# Reading the interface between a minibinder and ribonuclease H

Our target was a ribonuclease H from the Terrabacteria group, an enzyme that cleaves the RNA strand of RNA–DNA hybrids.

Here is the target sequence: MPEKKKYYAVKNGRKTGIFSSWLECKEQIHSYSGALYKGFATMDEAQNYMGTKLTLVPPSKVTVNELKEKHHIYVDGSYRNNRYSWGFAVFFQGQLIHTANGLGTSISAAKLHNVAGEVEASIQAVLWAEKEKLESIVIYHDYIGISEWAERRWKTNNDVTKQYAAFMADYLGWVTFRKISGHTGIEGNELADKLAKAALESS

And here is the starting binder, 75 residues long: MTPAERRAMEVQIREAFPRHEYAALWEQLPDEALVELLALLRQGKLNVPEEARPRAERALKYILAERERARRARQ

A model of the two together, with the target as the first chain:
């Protein structure tokens, strides 16, 4: 017998999360560019699709309270054929609660390849978190320059990195940066990478 | 802060918000000015949009905290 779908997991849409109604899910994905969703018979399956079994790799300086009390955002970029893209994934208390991606639009930033995407993902993550009125966030990034430019430890040598550092200056202290190694099996980082690549494929 | 200075700061906060320019606006001001401004924001005594207030408060707190950290590192 076919299983009745009871849960609708939206990975990307106007509002992300797990909905118990198809109509509520449809409102989040209808006419939304890059929408990602799937229906499931059980909450466990929906949570697995959303990545609730993902294990966040705590940086050596992250406390247990920080893991439980803050939003943890993995950012990444992608580059192909002189175009770049960005993606980010948001975790709270070990659960995936939001994703986003998009194409880069700056010709000058494209010269930085996938670093341009990681910069844009970081900006977009901060803008999203501020719109959601979050108390603070942790950004996990592969390229060390993300933190070093923002915290003014590295000189900014082009307009893109100068603009990035100036933007982040309003958010220092509210944003914590954690360096991670790319492609090490961290599920949040792999998801952010997939989101960035998907933005390039859908263009 | 005089009433005229308060009104001028209210305009500056409103204009800097969409441009993400609070750090640039305040990094040259003395601690006493920043402390007073933070107090006025927290007390709701500045006529600024609600969406501008949290970022302004965070930026002020960060600048003051970093200045205190730097002073302690020199001791």
């Amino acid at each position: 017998m076919p299983e009745k779908k009871k849960y609708y997991a939206v990975k990307n849409g106007r509002k992300t999360g797990i909905f118990s109604s198809w109509l509520e899910c449809k409102e989040q994905i209808h006419s939304y560019s890059g929408a990602l969703y799937k229906g499931f018979a059980t909450m466990d399956e929906a949570q697995n699709y959303m990545g609730t079994k993902l294990t966040l790799v705590p940086p050596s300086k992250v406390t247990v309270n920080e893991l439980k009390e803050k939003h943890h955002i993995y950012v990444d970029g992608s580059y192909r054929n002189n175009r770049y893209s960005w993606g980010f994934a948001v975790f709270f208390q070990g659960q995936l609660i939001h994703t986003a991606n998009g194409l880069g639009t700056s010709i000058s930033a494209a010269k930085l390849h996938n670093v341009a995407g990681e910069v844009e993902a970081s900006i977009q993550a901060v803008l999203w978190a501020e719109k959601e009125k979050l108390e603070s966030i942790v950004i996990y990034h592969d390229y060390i320059g993300i933190s070093e430019w923002a915290e003014r430890r590295w000189k900014t040598n082009n307009d893109v990195t100068k603009q990035y550092a100036a933007f982040m200056a309003d958010y220092l202290g509210w944003v914590t940066f954690r360096k991670i190694s790319g492609h090490t099996g961290i599920e949040g980082n792999e998801l952010a990478d997939k989101l960035a690549k998907a933005a390039l494929e859908s263009s | 802060m005089t009433p005229a200075e308060r009104r001028a700061m209210e305009v500056q906060i409103r204009e800097a918000f969409p441009r993400h320019e609070y750090a640039a606006l305040w990094e040259q001001l003395p601690d006493e000015a920043l402390v007073e401004l933070l107090a006025l924001l927290r007390q709701g005594k500045l006529n600024v949009p609600e969406e501008a207030r949290p970022r302004a408060e965070r930026a002020l707190k960060y600048i003051l905290a970093e200045r205190e950290r730097a002073r302690r590192a020199r001791q």

The site combined acidic and hydrophobic groups. Target helices presented Glu130, Phe167, Ala169, Asp170 and Tyr171, and an adjoining loop added Leu172, Gly173 and Trp174. The binder faced them with its fourth helix, the start of its second helix and the loop just before that.

I will compare each step with the parent sequence, meaning the best design up to that point. Keep in mind that all the structures and effects were computed, and none was measured in the laboratory.

## The fourth helix and its neighbour

We begin with Arg58→Pro, in the binder's fourth helix. The arginine formed a salt bridge with target Glu130 and lay against Trp174. This change was predicted to destabilize the complex severely, and the binder could no longer be placed reliably. Proline removed the charge and probably disrupted the helix too, since it has no backbone amide hydrogen to donate.

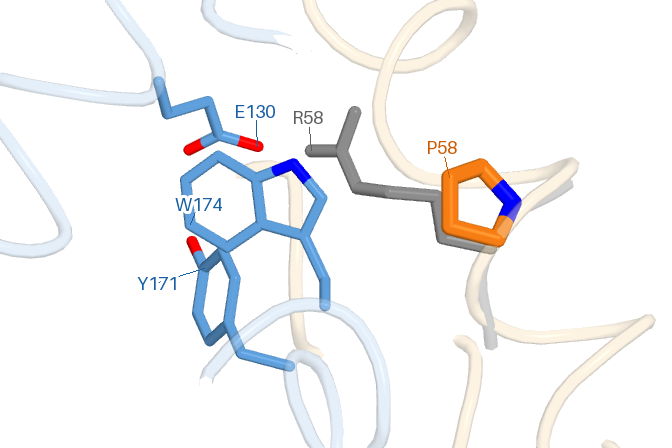
Arg58→Pro is laid onto the parent's pose, with the old side chain gray, the new one orange, and target Glu130, Tyr171 and Trp174 blue. Dashes in these pictures mark polar contacts in a single prediction; the text goes by what most predictions agree on, which may be fewer bonds.

Next came Glu36→Met in the binder's third helix, where the glutamate made no lasting contact with the target. The prediction was a far less stable complex, with no clear binding arrangement. Interface contacts did not explain this result.

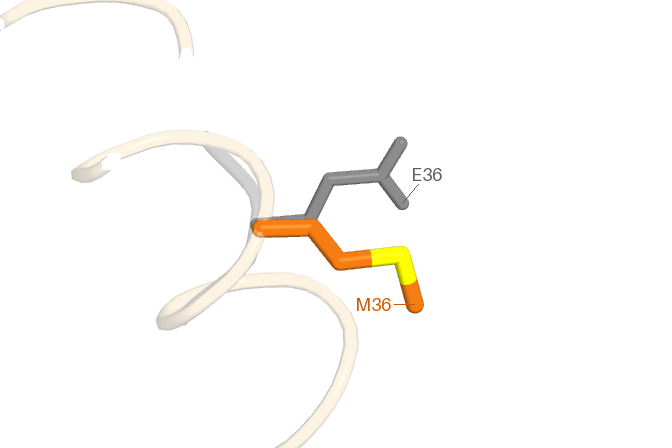
Glu36→Met is shown with no target residue near enough to draw.

Back on the fourth helix, Tyr62→Ile replaced a binder ring that rested on target Leu172 and Gly173. A large destabilization was predicted. No dependable structure emerged, but a short, branched side chain may have been unable to cover that loop as the flat ring had.

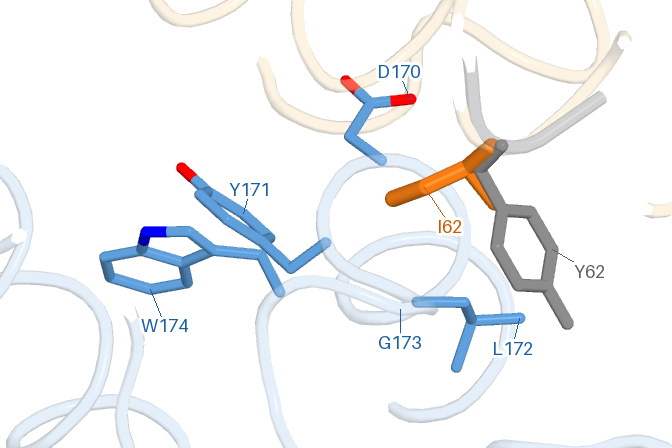
Tyr62→Ile is overlaid on the parent's pose beside target Leu172, Gly173 and Trp174.

## The loop into the second helix

Now consider His20→Gly. From its loop, the binder's histidine touched target Phe167 and Tyr171 and hydrogen-bonded to the tyrosine. Glycine was predicted to destabilize the complex greatly, leaving the binder's position uncertain. Removing the side chain presumably cost those contacts and loosened the loop.

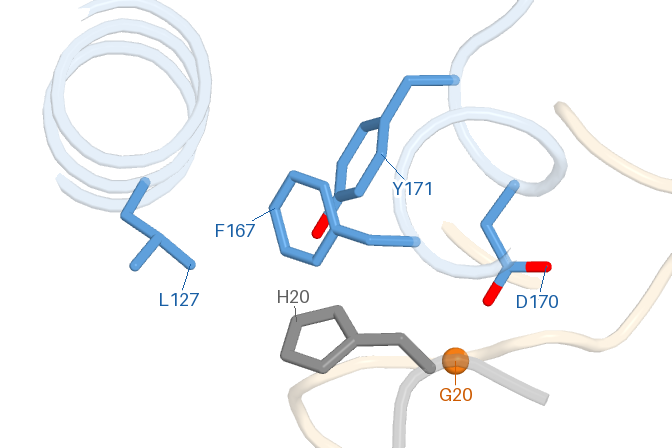
His20→Gly is laid onto the parent's pose near target Leu127, Phe167 and Tyr171.

His20→Ile put a branched hydrocarbon where the histidine had met the same target rings. Here too the modelled complex was strongly destabilized, with no trustworthy geometry. Together with glycine, this suggested that bulk alone was insufficient, and that histidine's ring shape, its hydrogen bond or both mattered.

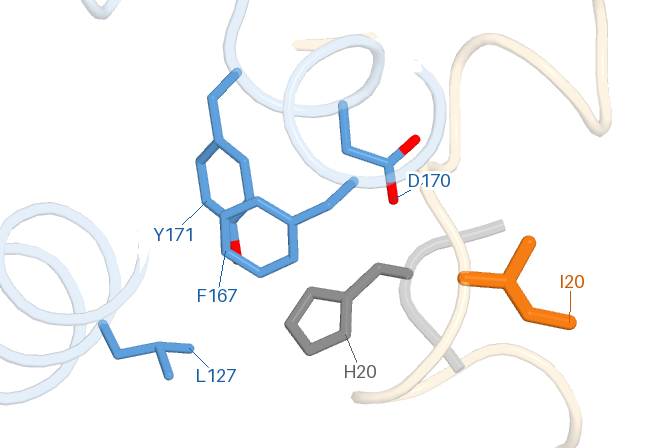
His20→Ile appears on the parent's pose with target Phe167, Asp170 and Tyr171.

One residue along, Glu21→Val altered the start of the binder's second helix, where the glutamate's backbone hydrogen-bonded to target Asp170. Predicted stability fell, and the new contacts could not be assigned with confidence. Valine is a poorer helix former than glutamate and may have disturbed that backbone.

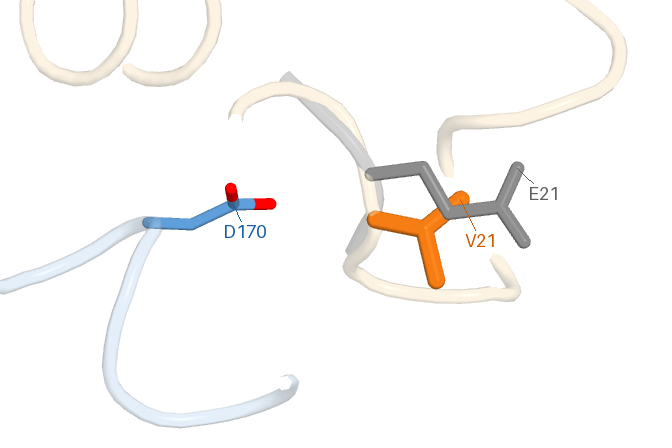
Glu21→Val is shown beside target Asp170.

## Facing the target's loop and Glu130

With the starting design still the parent sequence, Tyr62→Arg exchanged the binder's ring on target Leu172 and Gly173 for a long, charged chain. It was predicted to destabilize the complex sharply, and no reliable placement was found. Since neither isoleucine's hydrophobicity nor arginine's length sufficed, the patch seemed to prefer tyrosine's broad face.

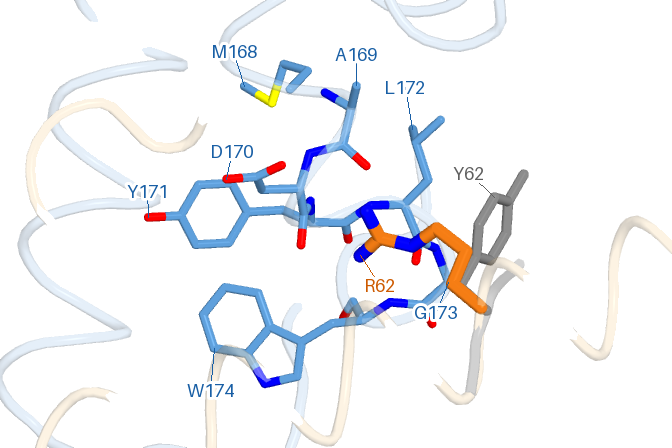
Tyr62→Arg is overlaid on the parent's pose along target Met168 through Trp174.

Arg58→Val revisited the binder residue that reached target Glu130 and Trp174. The computed result was a major loss of stability, without a settled binding mode. Valine kept the amide hydrogen that proline lacked, so losing arginine's reach and charge was a plausible cause common to both.

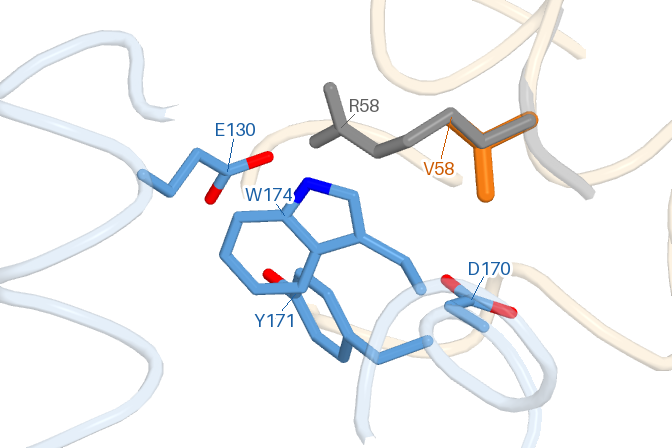
Arg58→Val is laid onto the parent's pose near target Glu130 and Trp174.

In the binder's first helix, Phe17→Leu changed a residue that only grazed target Glu130. This step was predicted to destabilize the complex heavily and left its structure in doubt. So faint a contact hardly explained the effect, though the ring may have supported the binder's own fold.

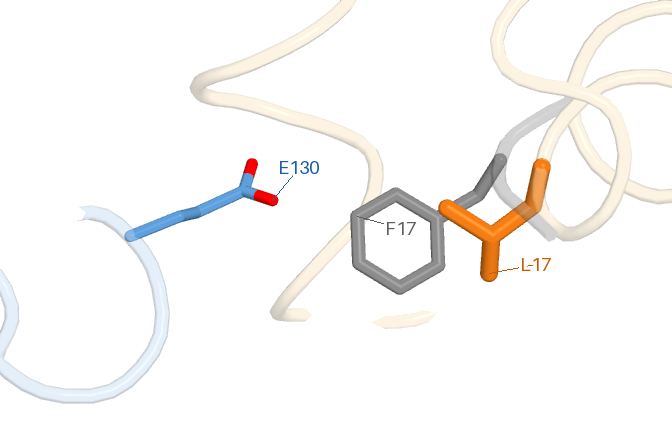
Phe17→Leu is shown with target Glu130.

## The backbone beside the target's Asp170

Let us return to binder Glu21 and its main-chain hydrogen bond to target Asp170. Glu21→Gln kept roughly the same shape while removing the charge. The complex was predicted to be less stable, and its arrangement was unclear. Perhaps the charge mattered, as acidic residues are often favourable at a helix's amino end.

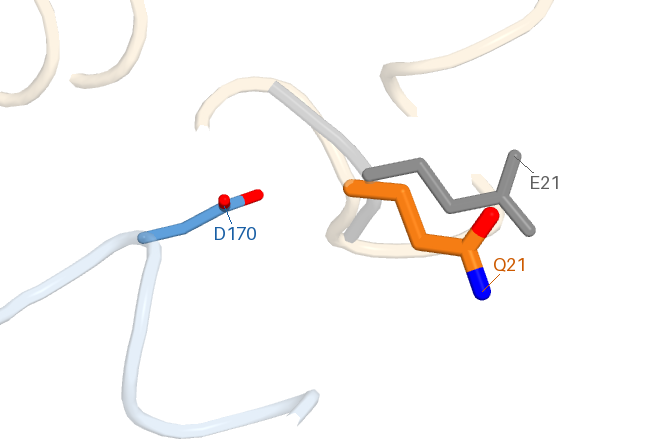
Glu21→Gln appears on the parent's pose next to target Asp170.

Glu21→Asp did the converse at that backbone contact, keeping the charge on a shorter side chain. It too was predicted to destabilize the complex, again without a dependable structure. Taken together, valine, glutamine and aspartate suggested that glutamate's combination of length, charge and helix preference suited this position, something the backbone contact alone did not reveal.

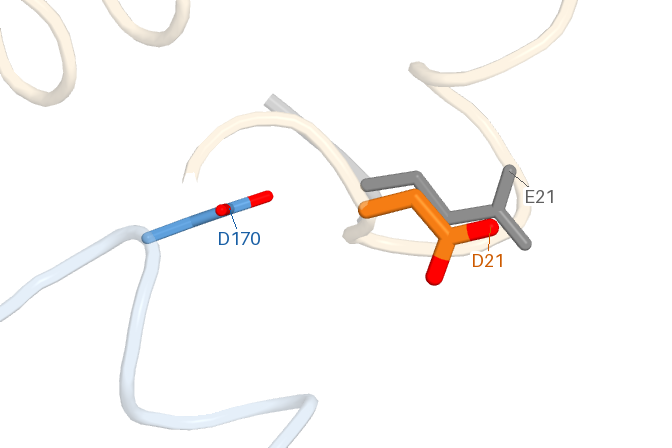
Glu21→Asp is drawn alongside target Asp170.

The neighbouring binder residue also hydrogen-bonded to target Asp170 through its backbone, and Tyr22→Leu gave it a smaller, aliphatic side chain. This change was predicted to stabilize the complex greatly, and it entered the parent sequence. The backbone bond remained, while binder Arg55 gained a salt bridge to target Asp170 and binder Ala59 came to rest against that same aspartate. Notice that the gains lay away from the changed residue. Leucine may have fitted better within the binder, letting the fourth helix settle closer to the target.

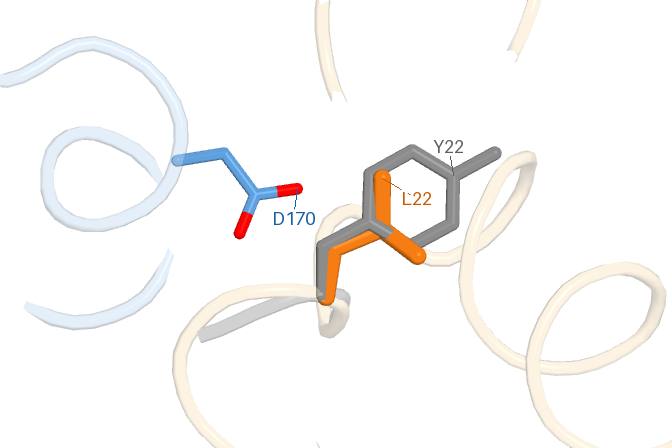
Tyr22→Leu is shown next to target Asp170.

## The fourth and second helices at the site

In the new parent sequence, binder Arg58 leaned on target Trp174, although its salt bridge to Glu130 was not evident. Arg58→Lys preserved the positive charge there. The prediction was a steep drop in stability, with no well-defined complex. Alongside proline and valine, lysine suggested a need for arginine itself, whose flat guanidinium group can lie against an aromatic ring.

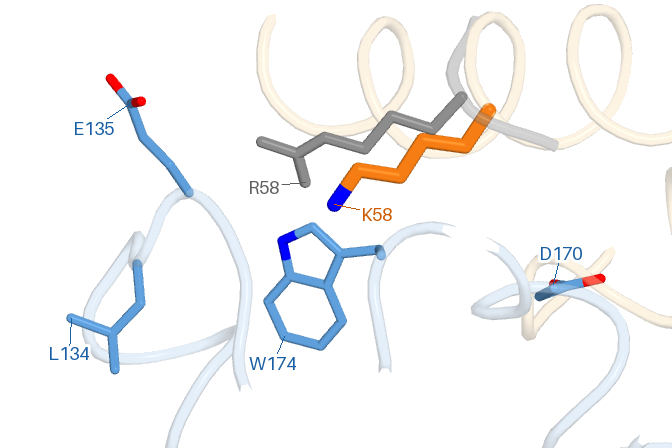
Arg58→Lys is overlaid on the parent's pose near target Leu134, Glu135 and Trp174.

Tyr62→Ile then came up with Leu22 in place, the binder's tyrosine still covering target Leu172 and Gly173. As before, it was predicted to destabilize the complex severely, and the binder's placement was uncertain. The added contacts around target Asp170 apparently could not compensate for the missing ring.

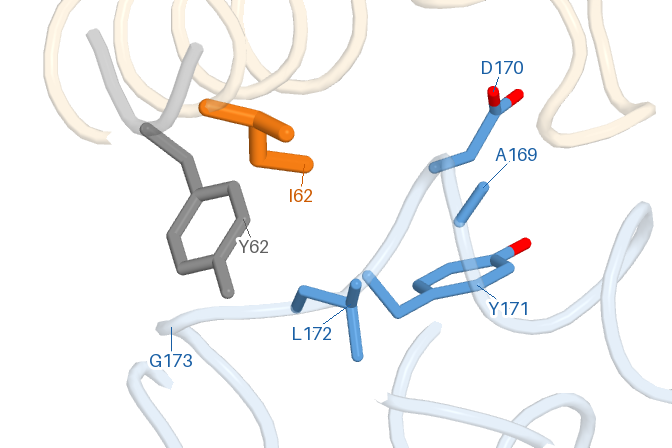
Tyr62→Ile is laid onto the Leu22 parent's pose beside target Tyr171, Leu172 and Gly173.

Ala59→Val enlarged the small residue on the binder's fourth helix that touched target Asp170. Valine was predicted to stabilize the complex, and it joined Leu22 in the parent sequence. It kept the contact with Asp170, while binder Arg58 regained its salt bridge to target Glu130. Binder His20 lost its packing against target Tyr171 but retained the hydrogen bond. The extra methyl groups probably filled some spare room and shifted the fit.

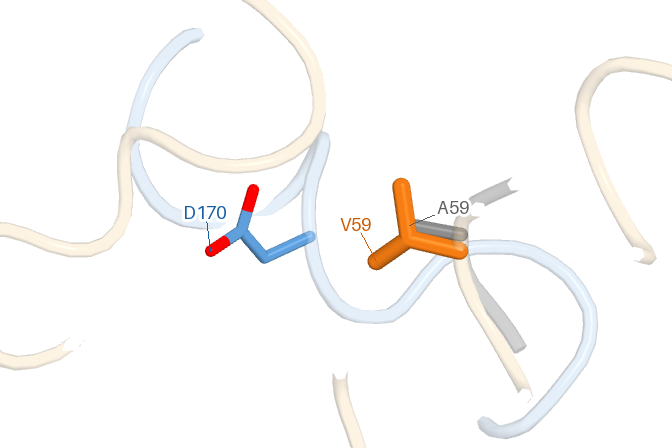
Ala59→Val is drawn with target Asp170.

Leu22→Lys placed a positive charge on a binder residue whose backbone bonded to target Asp170. A large destabilization was predicted, so leucine stayed. Although the contacts could not be determined, the comparison with tyrosine and leucine suggested a snug, nonpolar space that suited neither a bulky ring nor a charge, even with an acid nearby.

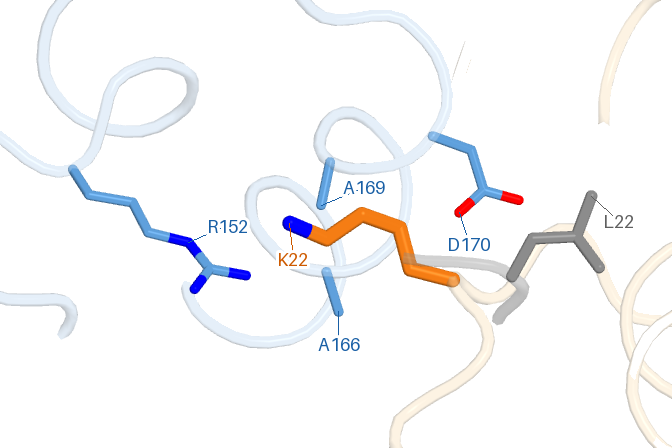
Leu22→Lys appears on the parent's pose among target Arg152, Ala166, Ala169 and Asp170.

## The interface as a whole

The best design carried Tyr22→Leu and Ala59→Val. Its complex was predicted to be far more stable than the starting one, and its interface was modelled with confidence.

Here is its sequence: MTPAERRAMEVQIREAFPRHELAALWEQLPDEALVELLALLRQGKLNVPEEARPRAERVLKYILAERERARRARQ

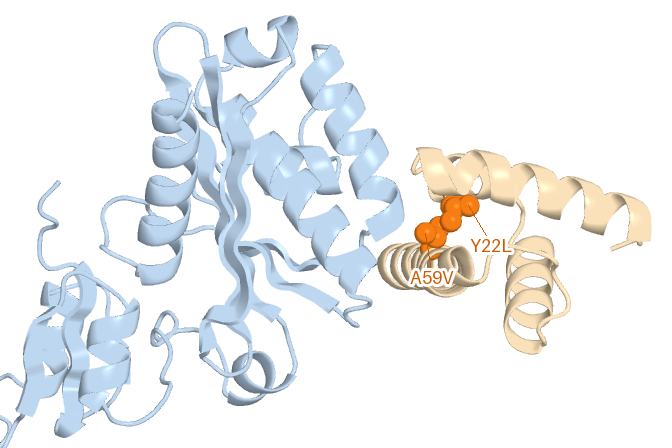
The whole final complex is shown with the target pale blue, the binder pale orange, and the changed side chains, Leu22 and Val59, as orange spheres.

So what did this target want from a binder? The predictions favoured a close fit around its Asp170, with hydrogen bonds from the backbone of binder Glu21, Leu22 and Ala23. Among the residues tried, that meant glutamate at 21, the medium-sized, nonpolar leucine at 22 and the compact valine at 59. Binder Arg55 formed salt bridges to target Glu130 and Asp170 and hydrogen-bonded to Tyr171, while binder Glu27 paired with target Arg152, though neither binder position was varied.

Around that centre, the predictions favoured flat groups on the binder: histidine at 20 for target Phe167 and Tyr171, arginine at 58 for target Glu130 and Trp174, and tyrosine at 62 for target Leu172 and Gly173. They argued against trading these for small or branched residues, and against arginine at 62 or lysine at 22 or 58. They also favoured keeping binder Phe17 and Glu36, a reminder that a residue with little or no target contact is not necessarily free to change.